# A nanobody against glycine cleavage system protein H

How does a binder hold a surface where greasy side chains lie beside acids? That is the problem posed by this site on glycine cleavage system protein H from Bacilli. Covering its leucines and exposed tyrosine can pay, but taking water from its carboxylates costs energy unless they find new partners.

The structures and binding effects here are all computed, and none has been measured.

The target sequence is: MRKLANYLWVEQNGDEFTFIMTPELQDDIGTVGYVEFITKEGDQVEENQAILNLEASKTVLELQAPLAGTITAINKATEDAPEQLNSEKADESWVYKMTNVDQDAYDKLPEA

The starting nanobody is: QVQLVESGGALVQPGGSLRLSCAASGFTLSRALVRWYRQAPGKEREWVAGMLMLYGKTSYEDSVKGRFTISRDDARNTVYLQMNSLKPEDTAVYYCNVFLYGKYWGQGTQVTVSS

Folding the sequences together gives this model.
């Protein structure tokens, strides 16, 4: 199941939630040339807390978490290959994963 | 039900200014991606400008940078396109496009730049 928040797709698999770039966000920011994660695995984040800085051809963005929880993974490869965030393939354009997400908060998100 | 209404299109002389409005009803724009497109007769619709409302970040097509500015009025649930130093090549129907739960288009508003 795929939901939408803060221009990201959100997919739940068990207790883990994956956040993925949308084509619409990709188009509006342009080609990503720089990624720096502000968070790491194990960090507790709040709703709207900054996850990463990105610089793209059309804009510079401090991307925010749509849901509170605990970071379980970041797509570290994007710091060396930022253009992965422009990929059509979710296994390249995923941004981060988390657990300890309030299920009711996720359930209230619109379906993509 | 979602509606987008563009307004503000007019006939204006070269060098003049116009402000277009995109007013939304049925949903709140505060987390949307709002984009302006334009289409001249016989041409493909082209992207002009966009605003990531959540972040307050704007982007512009190169030919309009420095002349066009997106702004917002959250109390009126409206986004504006301020167009300055208008040129004949800016003549087109201007469309508001919104991405939030889906993609929505307004009906368009005609801008004509001519003497």
């Amino acid at each position: 199941m795929r939901k939408l928040a803060n221009y990201l797709w959100v997919e739940q698999n068990g207790d883990e939630f994956t956040f993925i770039m949308t084509p619409e966000l990709q188009d509006d920011i342009g080609t990503v040339g720089y990624v720096e994660f502000i968070t790491k695995e194990g960090d507790q984040v709040e709703e709207n807390q900054a996850i990463l800085n990105l610089e793209a051809s059309k804009t510079v963005l401090e991307l925010q978490a749509p849901l509170a929880g605990t970071i379980t993974a970041i797509n570290k490869a994007t710091e060396d290959a930022p253009e992965q965030l422009n990929s059509e393939k979710a296994d390249e354009s995923w941004v981060y994963k988390m657990t300890n997400v309030d299920q009711d908060a996720y359930d209230k998100l619109p379906e993509a | 039900q979602v509606q987008l209404v563009e307004s503000g299109g007019a006939l204006v002389q070269p060098g003049g200014s116009l402000r277009l409005s995109c007013a939304a009803s049925g949903f709140t724009l505060s987390r949307a991606l709002v984009r302006w497109y334009r289409q001249a007769p016989g041409k493909e619709r082209e992207w002009v400008a966009g605003m990531l409302m959540l972040y307050g970040k704007t982007s512009y097509e190169d030919s309009v940078k420095g002349r066009f500015t997106i702004s917002r009025d959250d109390a009126r649930n409206t986004v504006y396109l301020q167009m300055n130093s208008l040129k004949p090549e800016d003549t087109a129907v201007y469309y508001c496009n919104v991405f939030l739960y889906g993609k929505y288009w307004g009906q368009g508003t005609q801008v004509t730049v001519s003497s």

Numbering runs sequentially along each chain, without an antibody scheme. On the target, a loop carries N6 and Y7, a helix carries E24, L25 and D28, and a strand runs from T59 to Q64. Replacements are always in the binder, and the residues they touch are the target's. Each step is compared with the current lead, initially the starting design.

## Around the target's tyrosine loop

We begin with R31→Q in CDR1 and L54→V in CDR2. R31 hydrogen-bonds to target N6, L54 rests against N6 and Y7, and both bond to Y7 through their backbones. Computed binding is about unchanged, so the lead stays. Q31 only grazes Y7, while V54 keeps its Y7 contacts. Both lose N6, suggesting that those contacts add little.

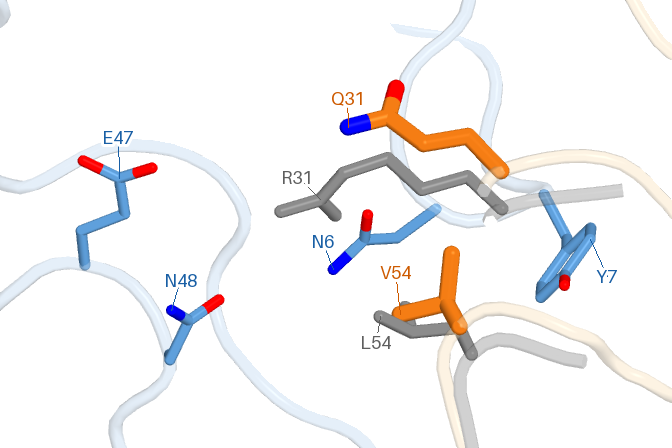
R31→Q and L54→V near target N6 and Y7, with old side chains gray, new ones orange and target residues blue. Only one of the repeated predictions is pictured each time, with dashes for its possible hydrogen bonds; a bond that most other predictions lack is treated as absent in the text.

Next come L33→V in CDR1 and F99→K in CDR3. L33 lies against target Y7, E24 and D28, and F99 against L4 and E24. The pair comes out behind in the prediction. No reliable arrangement emerges, so, as in all such cases, there are no new contacts to read. Lysine may cover L4 poorly, or branched valine may fit badly.

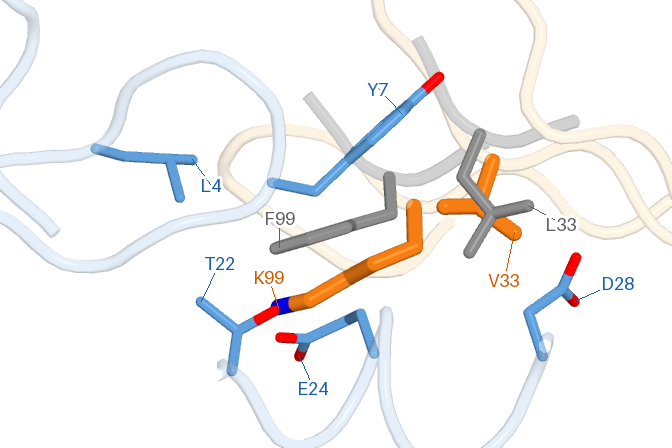
L33→V and F99→K among target L4, Y7, E24 and D28.

Now take L54→R with K103→T, which removes a CDR3 salt bridge to target E24. Computed binding goes down, and the placement is uncertain. Having seen valine tolerated at 54, we might suspect that a long, charged arginine suits the Y7 surface less well, though threonine could contribute.

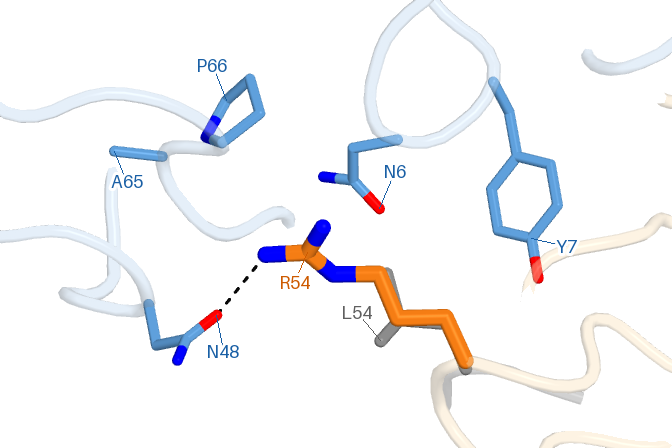
L54→R beside target N6 and Y7.

The following step pairs R31→Y, at the N6 contact, with Y55→R in CDR2. Y55 spans target Y7, L61, L63 and Q64, and hydrogen-bonds to the Q64 backbone. This is predicted to destabilize the complex greatly, with no dependable pose. The likelier culprit is the charge brought into a largely nonpolar patch.

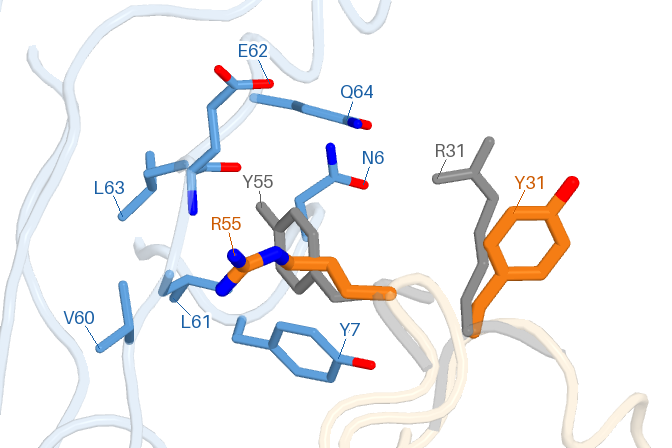
Y55→R and R31→Y, laid onto the earlier pose, near target Y7, L61, L63 and Q64.

## The target's helix and neighboring strand

Consider R35→H with L52→K. R35, in CDR1, brushes target E24 and D28, while L52, in CDR2, nestles among Y7, L25 and L61. The modelled interaction gets much weaker and the docking becomes unclear. Burying lysine among hydrophobic groups is probably costly, and histidine lacks arginine's reach toward the acids.

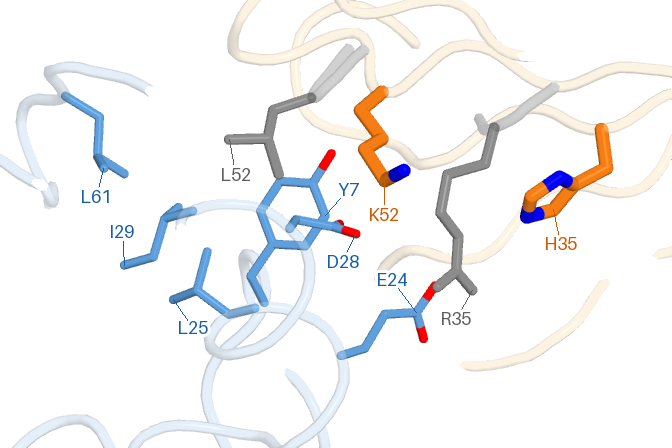
L52→K and R35→H near target Y7, E24, L25, D28 and L61.

We then try L33→Y and R35→K, both facing target E24 and D28. The combination is computed to be strongly unfavorable, without a settled pose. Since lysine preserves the charge, crowding by the new ring is a plausible cause, although arginine's shape may matter too.

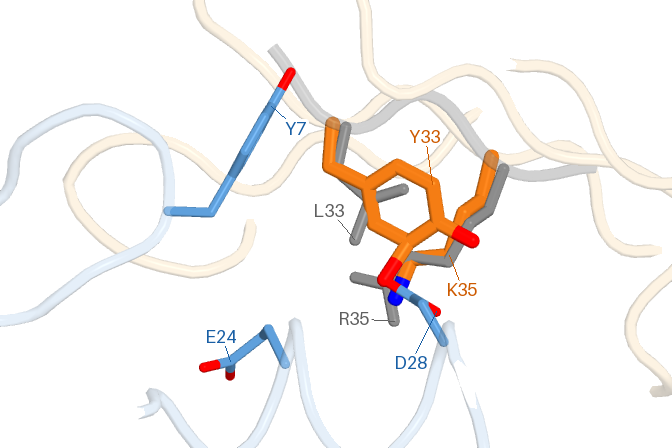
L33→Y and R35→K beside target Y7, E24 and D28.

A32→M alters a CDR1 residue whose backbone bonds to target Y7, and R35→I alters the light contact with the acids. This variant falls behind in the prediction and cannot be placed reliably. Methionine may need too much room, and isoleucine offers carboxylates no partner.

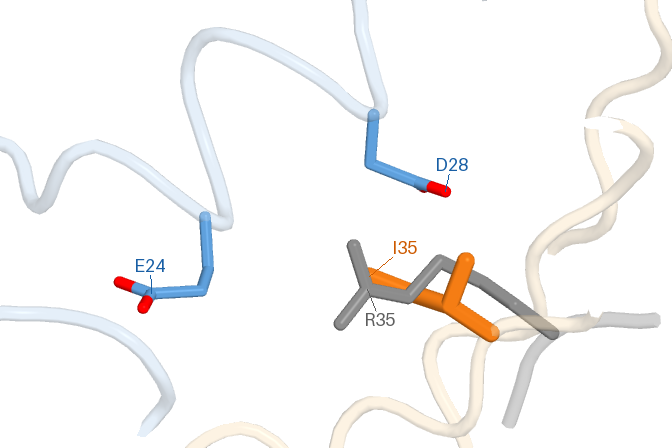
R35→I near target E24 and D28.

Back at the strand, Y55→N replaces the ring lying across target L61 and L63, and L100→V changes a CDR3 residue that skims L4. Computed binding drops sharply, leaving the pose unresolved. Asparagine can hydrogen-bond, but it probably covers too little of the leucines.

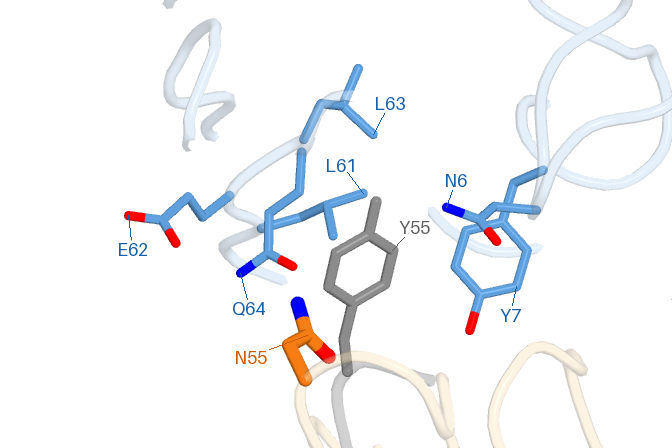
Y55→N facing target Y7, L61, L63 and Q64.

## CDR1 and its neighbors

Our next step combines R31→T and K103→L, changing the partners of target N6 and E24. It is predicted to stabilize the complex, and it becomes the current lead. T31 retains the backbone bond to Y7, while L103 has only a faint contact with E24. The contacts do not explain the gain, but they remind us that an exposed salt bridge can be dispensable.

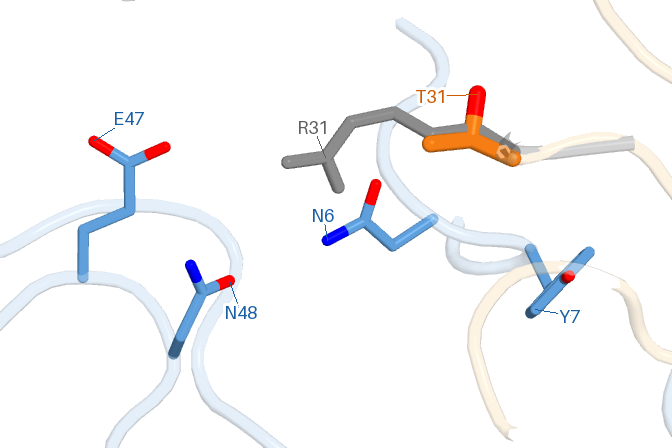
R31→T beside target N6 and Y7.

On this lead we make L33→Y, between target Y7 and the acids, and Y55→I, over the strand. The modelled interaction weakens greatly, with no trustworthy arrangement. Isoleucine is hydrophobic but lacks tyrosine's flat face and hydroxyl. That may matter, though Y33 has already appeared in a heavy loss.

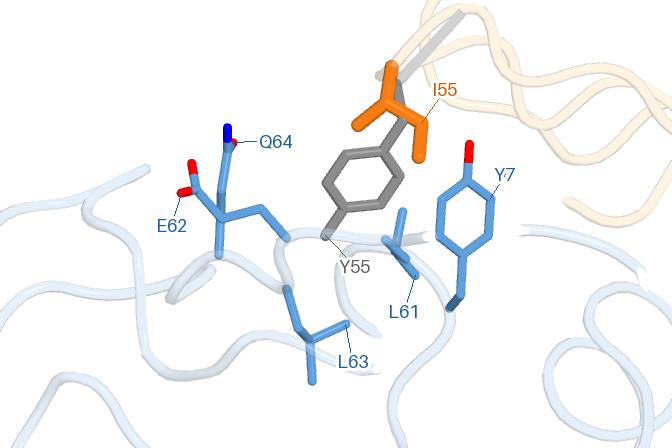
Y55→I, laid onto the earlier pose, near target Y7, L61, L63 and Q64.

T31→R and A32→G change neighbors whose backbones both bond to target Y7. The prediction comes out about level, and the lead is kept. Both bonds survive, and R31 regains N6. Main-chain geometry seems to count more here than these side chains, which hints, without proving it, that L103 supplied the earlier gain.

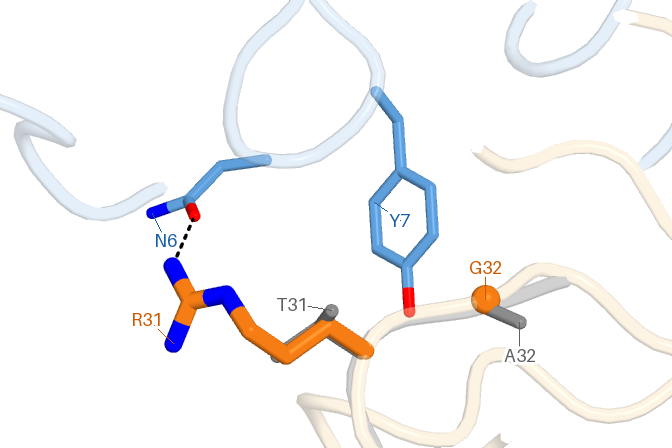
T31→R and A32→G beside target N6 and Y7.

Now L33→F, facing target Y7 and the acids, accompanies K57→R, at a CDR2 residue that hydrogen-bonds to the V60 backbone. The pair is computed to be highly unfavorable, and its pose is doubtful. Another ring at 33 fits the idea of crowding, but arginine could also disturb the V60 bond.

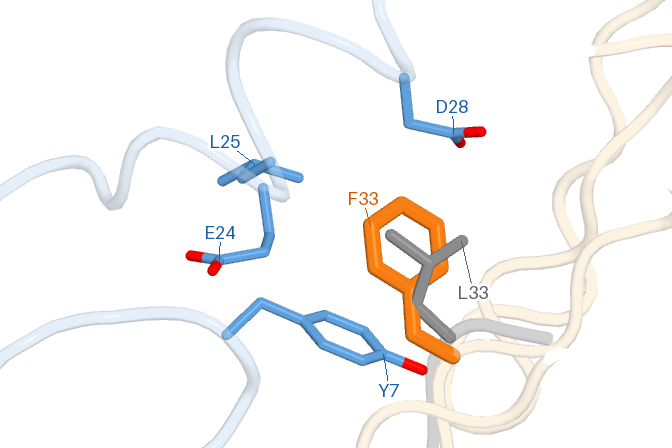
L33→F among target Y7, E24, L25 and D28.

## CDR3 and the helix face

L100→K changes the glancing contact with target L4, and Y101→N replaces a ring resting on P110. Computed binding scarcely moves, so neither is adopted. K100 still grazes L4, N101 still meets P110, and binder L52 picks up contact with L61. This edge appears tolerant of polar residues, perhaps because water can reach it.

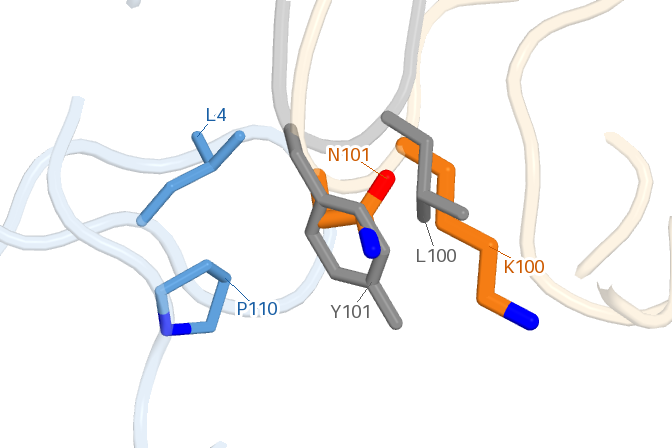
L100→K and Y101→N near target L4 and P110.

We follow with L33→V, beside target Y7 and the acids, and L100→I, beside L4. The variant comes out far behind in the prediction, with no clear placement. Because position 100 has tolerated even lysine, suspicion falls on V33. Simply shrinking that side chain does not seem to help.

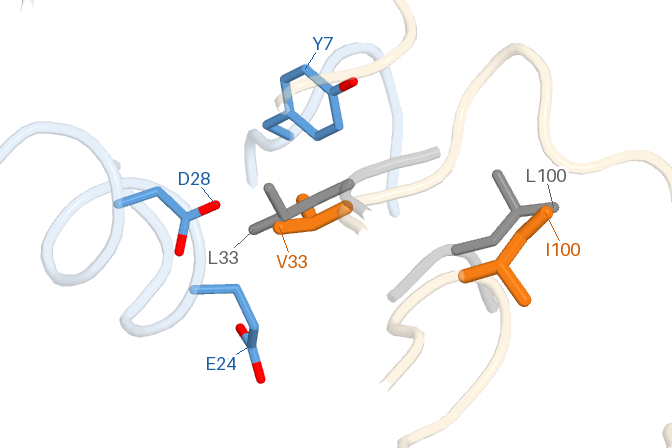
L33→V and L100→I, with target Y7, E24 and D28.

Then come L33→S and F99→A. In the current lead, L33 touches target Y7, E24 and D28, and F99 touches L4, T22 and E24. Computed binding goes up substantially, and this becomes the lead. S33 hydrogen-bonds to D28, and A99 retains contact with E24. Elsewhere, binder R35 forms a salt bridge with D28, binder S59 meets K58, and binder Y101 reaches L4. Serine plausibly gives the acid a partner and leaves room for arginine, something neither valine nor the rings would do.

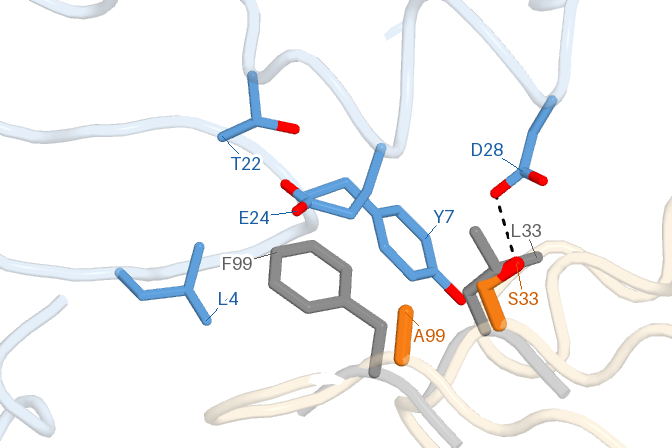
L33→S and F99→A among target L4, Y7, T22, E24 and D28.

From there we test S33→F and K57→R, at the residues bonding to target D28 and V60. The change is predicted to destabilize the complex severely, and no convincing pose remains. Phenylalanine cannot donate serine's hydrogen bond and may obstruct binder R35. Again, the share due to R57 cannot be separated.

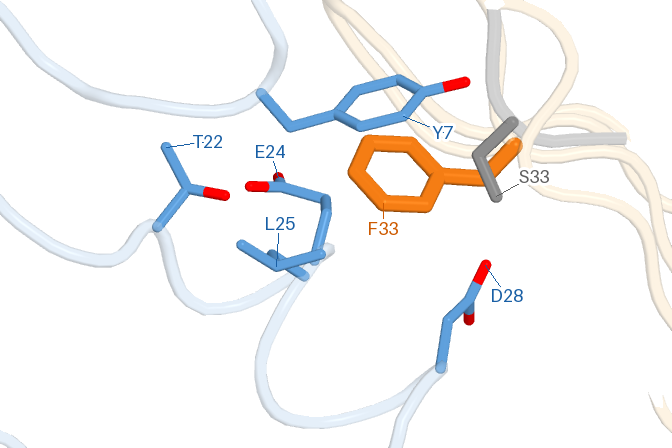
S33→F near target Y7, E24 and D28.

## Across the strand, loop and helix

Y55→A removes the ring covering target L61 and L63, while K57→W replaces the donor to the V60 backbone. The modelled interaction gets far weaker, and the docking is ambiguous. Alanine presumably leaves the leucines uncovered, and a bulky tryptophan nearby is apparently no substitute.

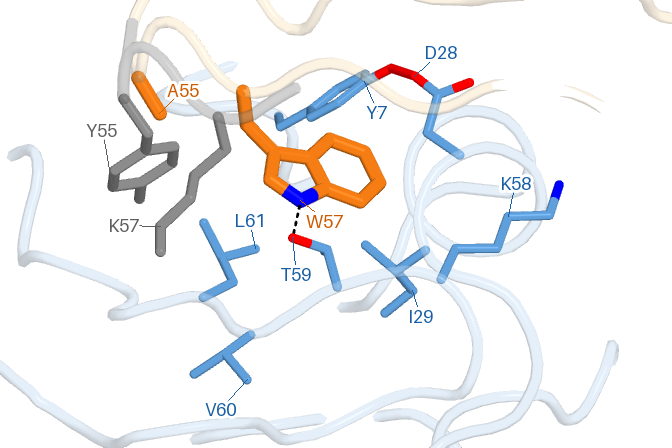
Y55→A and K57→W near target Y7, K58, V60 and L61.

R35→V changes the residue now salt-bridged to target D28, and L54→R revisits the contact with N6 and Y7. Computed binding falls steeply, without a well-defined pose. Valine cannot pair with the acid, a likely cost, though R54 has accompanied a loss before.

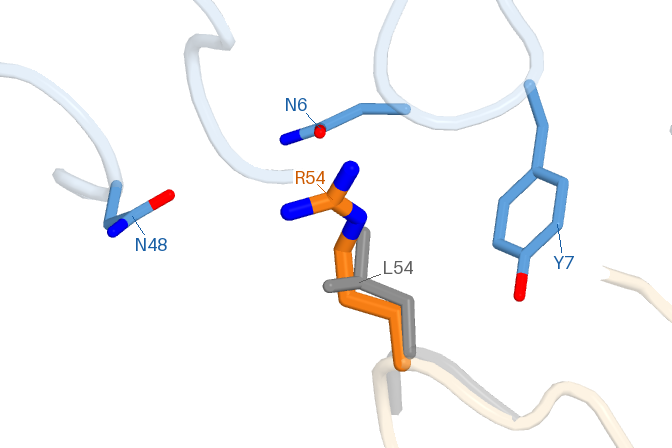
L54→R, laid onto the earlier pose, beside target N6 and Y7.

Turning to CDR3, we make A99→F and G102→D. A99 touches target E24, and G102 has no lasting target contact. This step is computed to be favorable and becomes the lead. F99 now lies against L4, Y7 and E24, and binder S33 gains contact with Y7, while binder Y101 leaves L4. D102 forms no steady contact. The restored ring probably improves packing, which suggests that serine drove the earlier large gain, although an indirect effect of D102 remains possible.

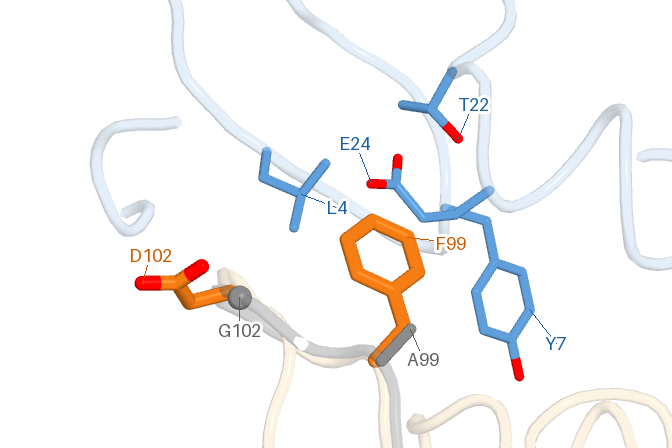
A99→F and G102→D, with target L4, Y7, T22 and E24.

## The whole interface

That design is the best overall. It carries R31→T, L33→S, G102→D and K103→L, comes out far ahead of the start in the prediction, and has a confidently modelled interface.

Its sequence is: QVQLVESGGALVQPGGSLRLSCAASGFTLSTASVRWYRQAPGKEREWVAGMLMLYGKTSYEDSVKGRFTISRDDARNTVYLQMNSLKPEDTAVYYCNVFLYDLYWGQGTQVTVSS

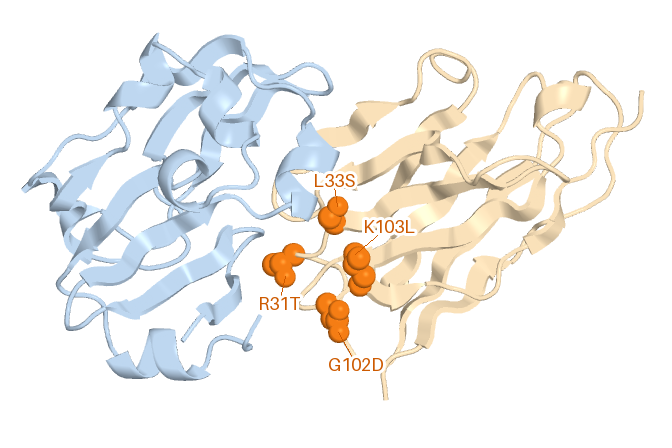
The final complex, with the target pale blue, the binder pale orange and side chains that differ from the start as orange spheres.

So what does this target want? Replacements came in pairs, so individual roles remain inferences. The predictions favor surrounding target Y7 with backbone hydrogen bonds from binder positions 31, 32, 53 and 54, and with nonpolar side chains: leucine at 52, leucine or valine at 54, and phenylalanine at 99. Over target L61 and L63 they favor tyrosine at 55, which also bonds to the Q64 backbone. Binder K57 bonds to the V60 backbone, and framework residues W47 and S59 support target K58.

At target D28, the predictions favor a small hydrogen-bond donor, serine at 33, beside arginine at 35. Binder positions 100 and 101 look permissive, and the salt bridge from 103 appears unnecessary. They argue against rings or valine at 33, positive charge at 52, 54 or 99, and giving up R35 or Y55. The modelled complex does best when the target's greasy surface is covered and its D28 has polar partners.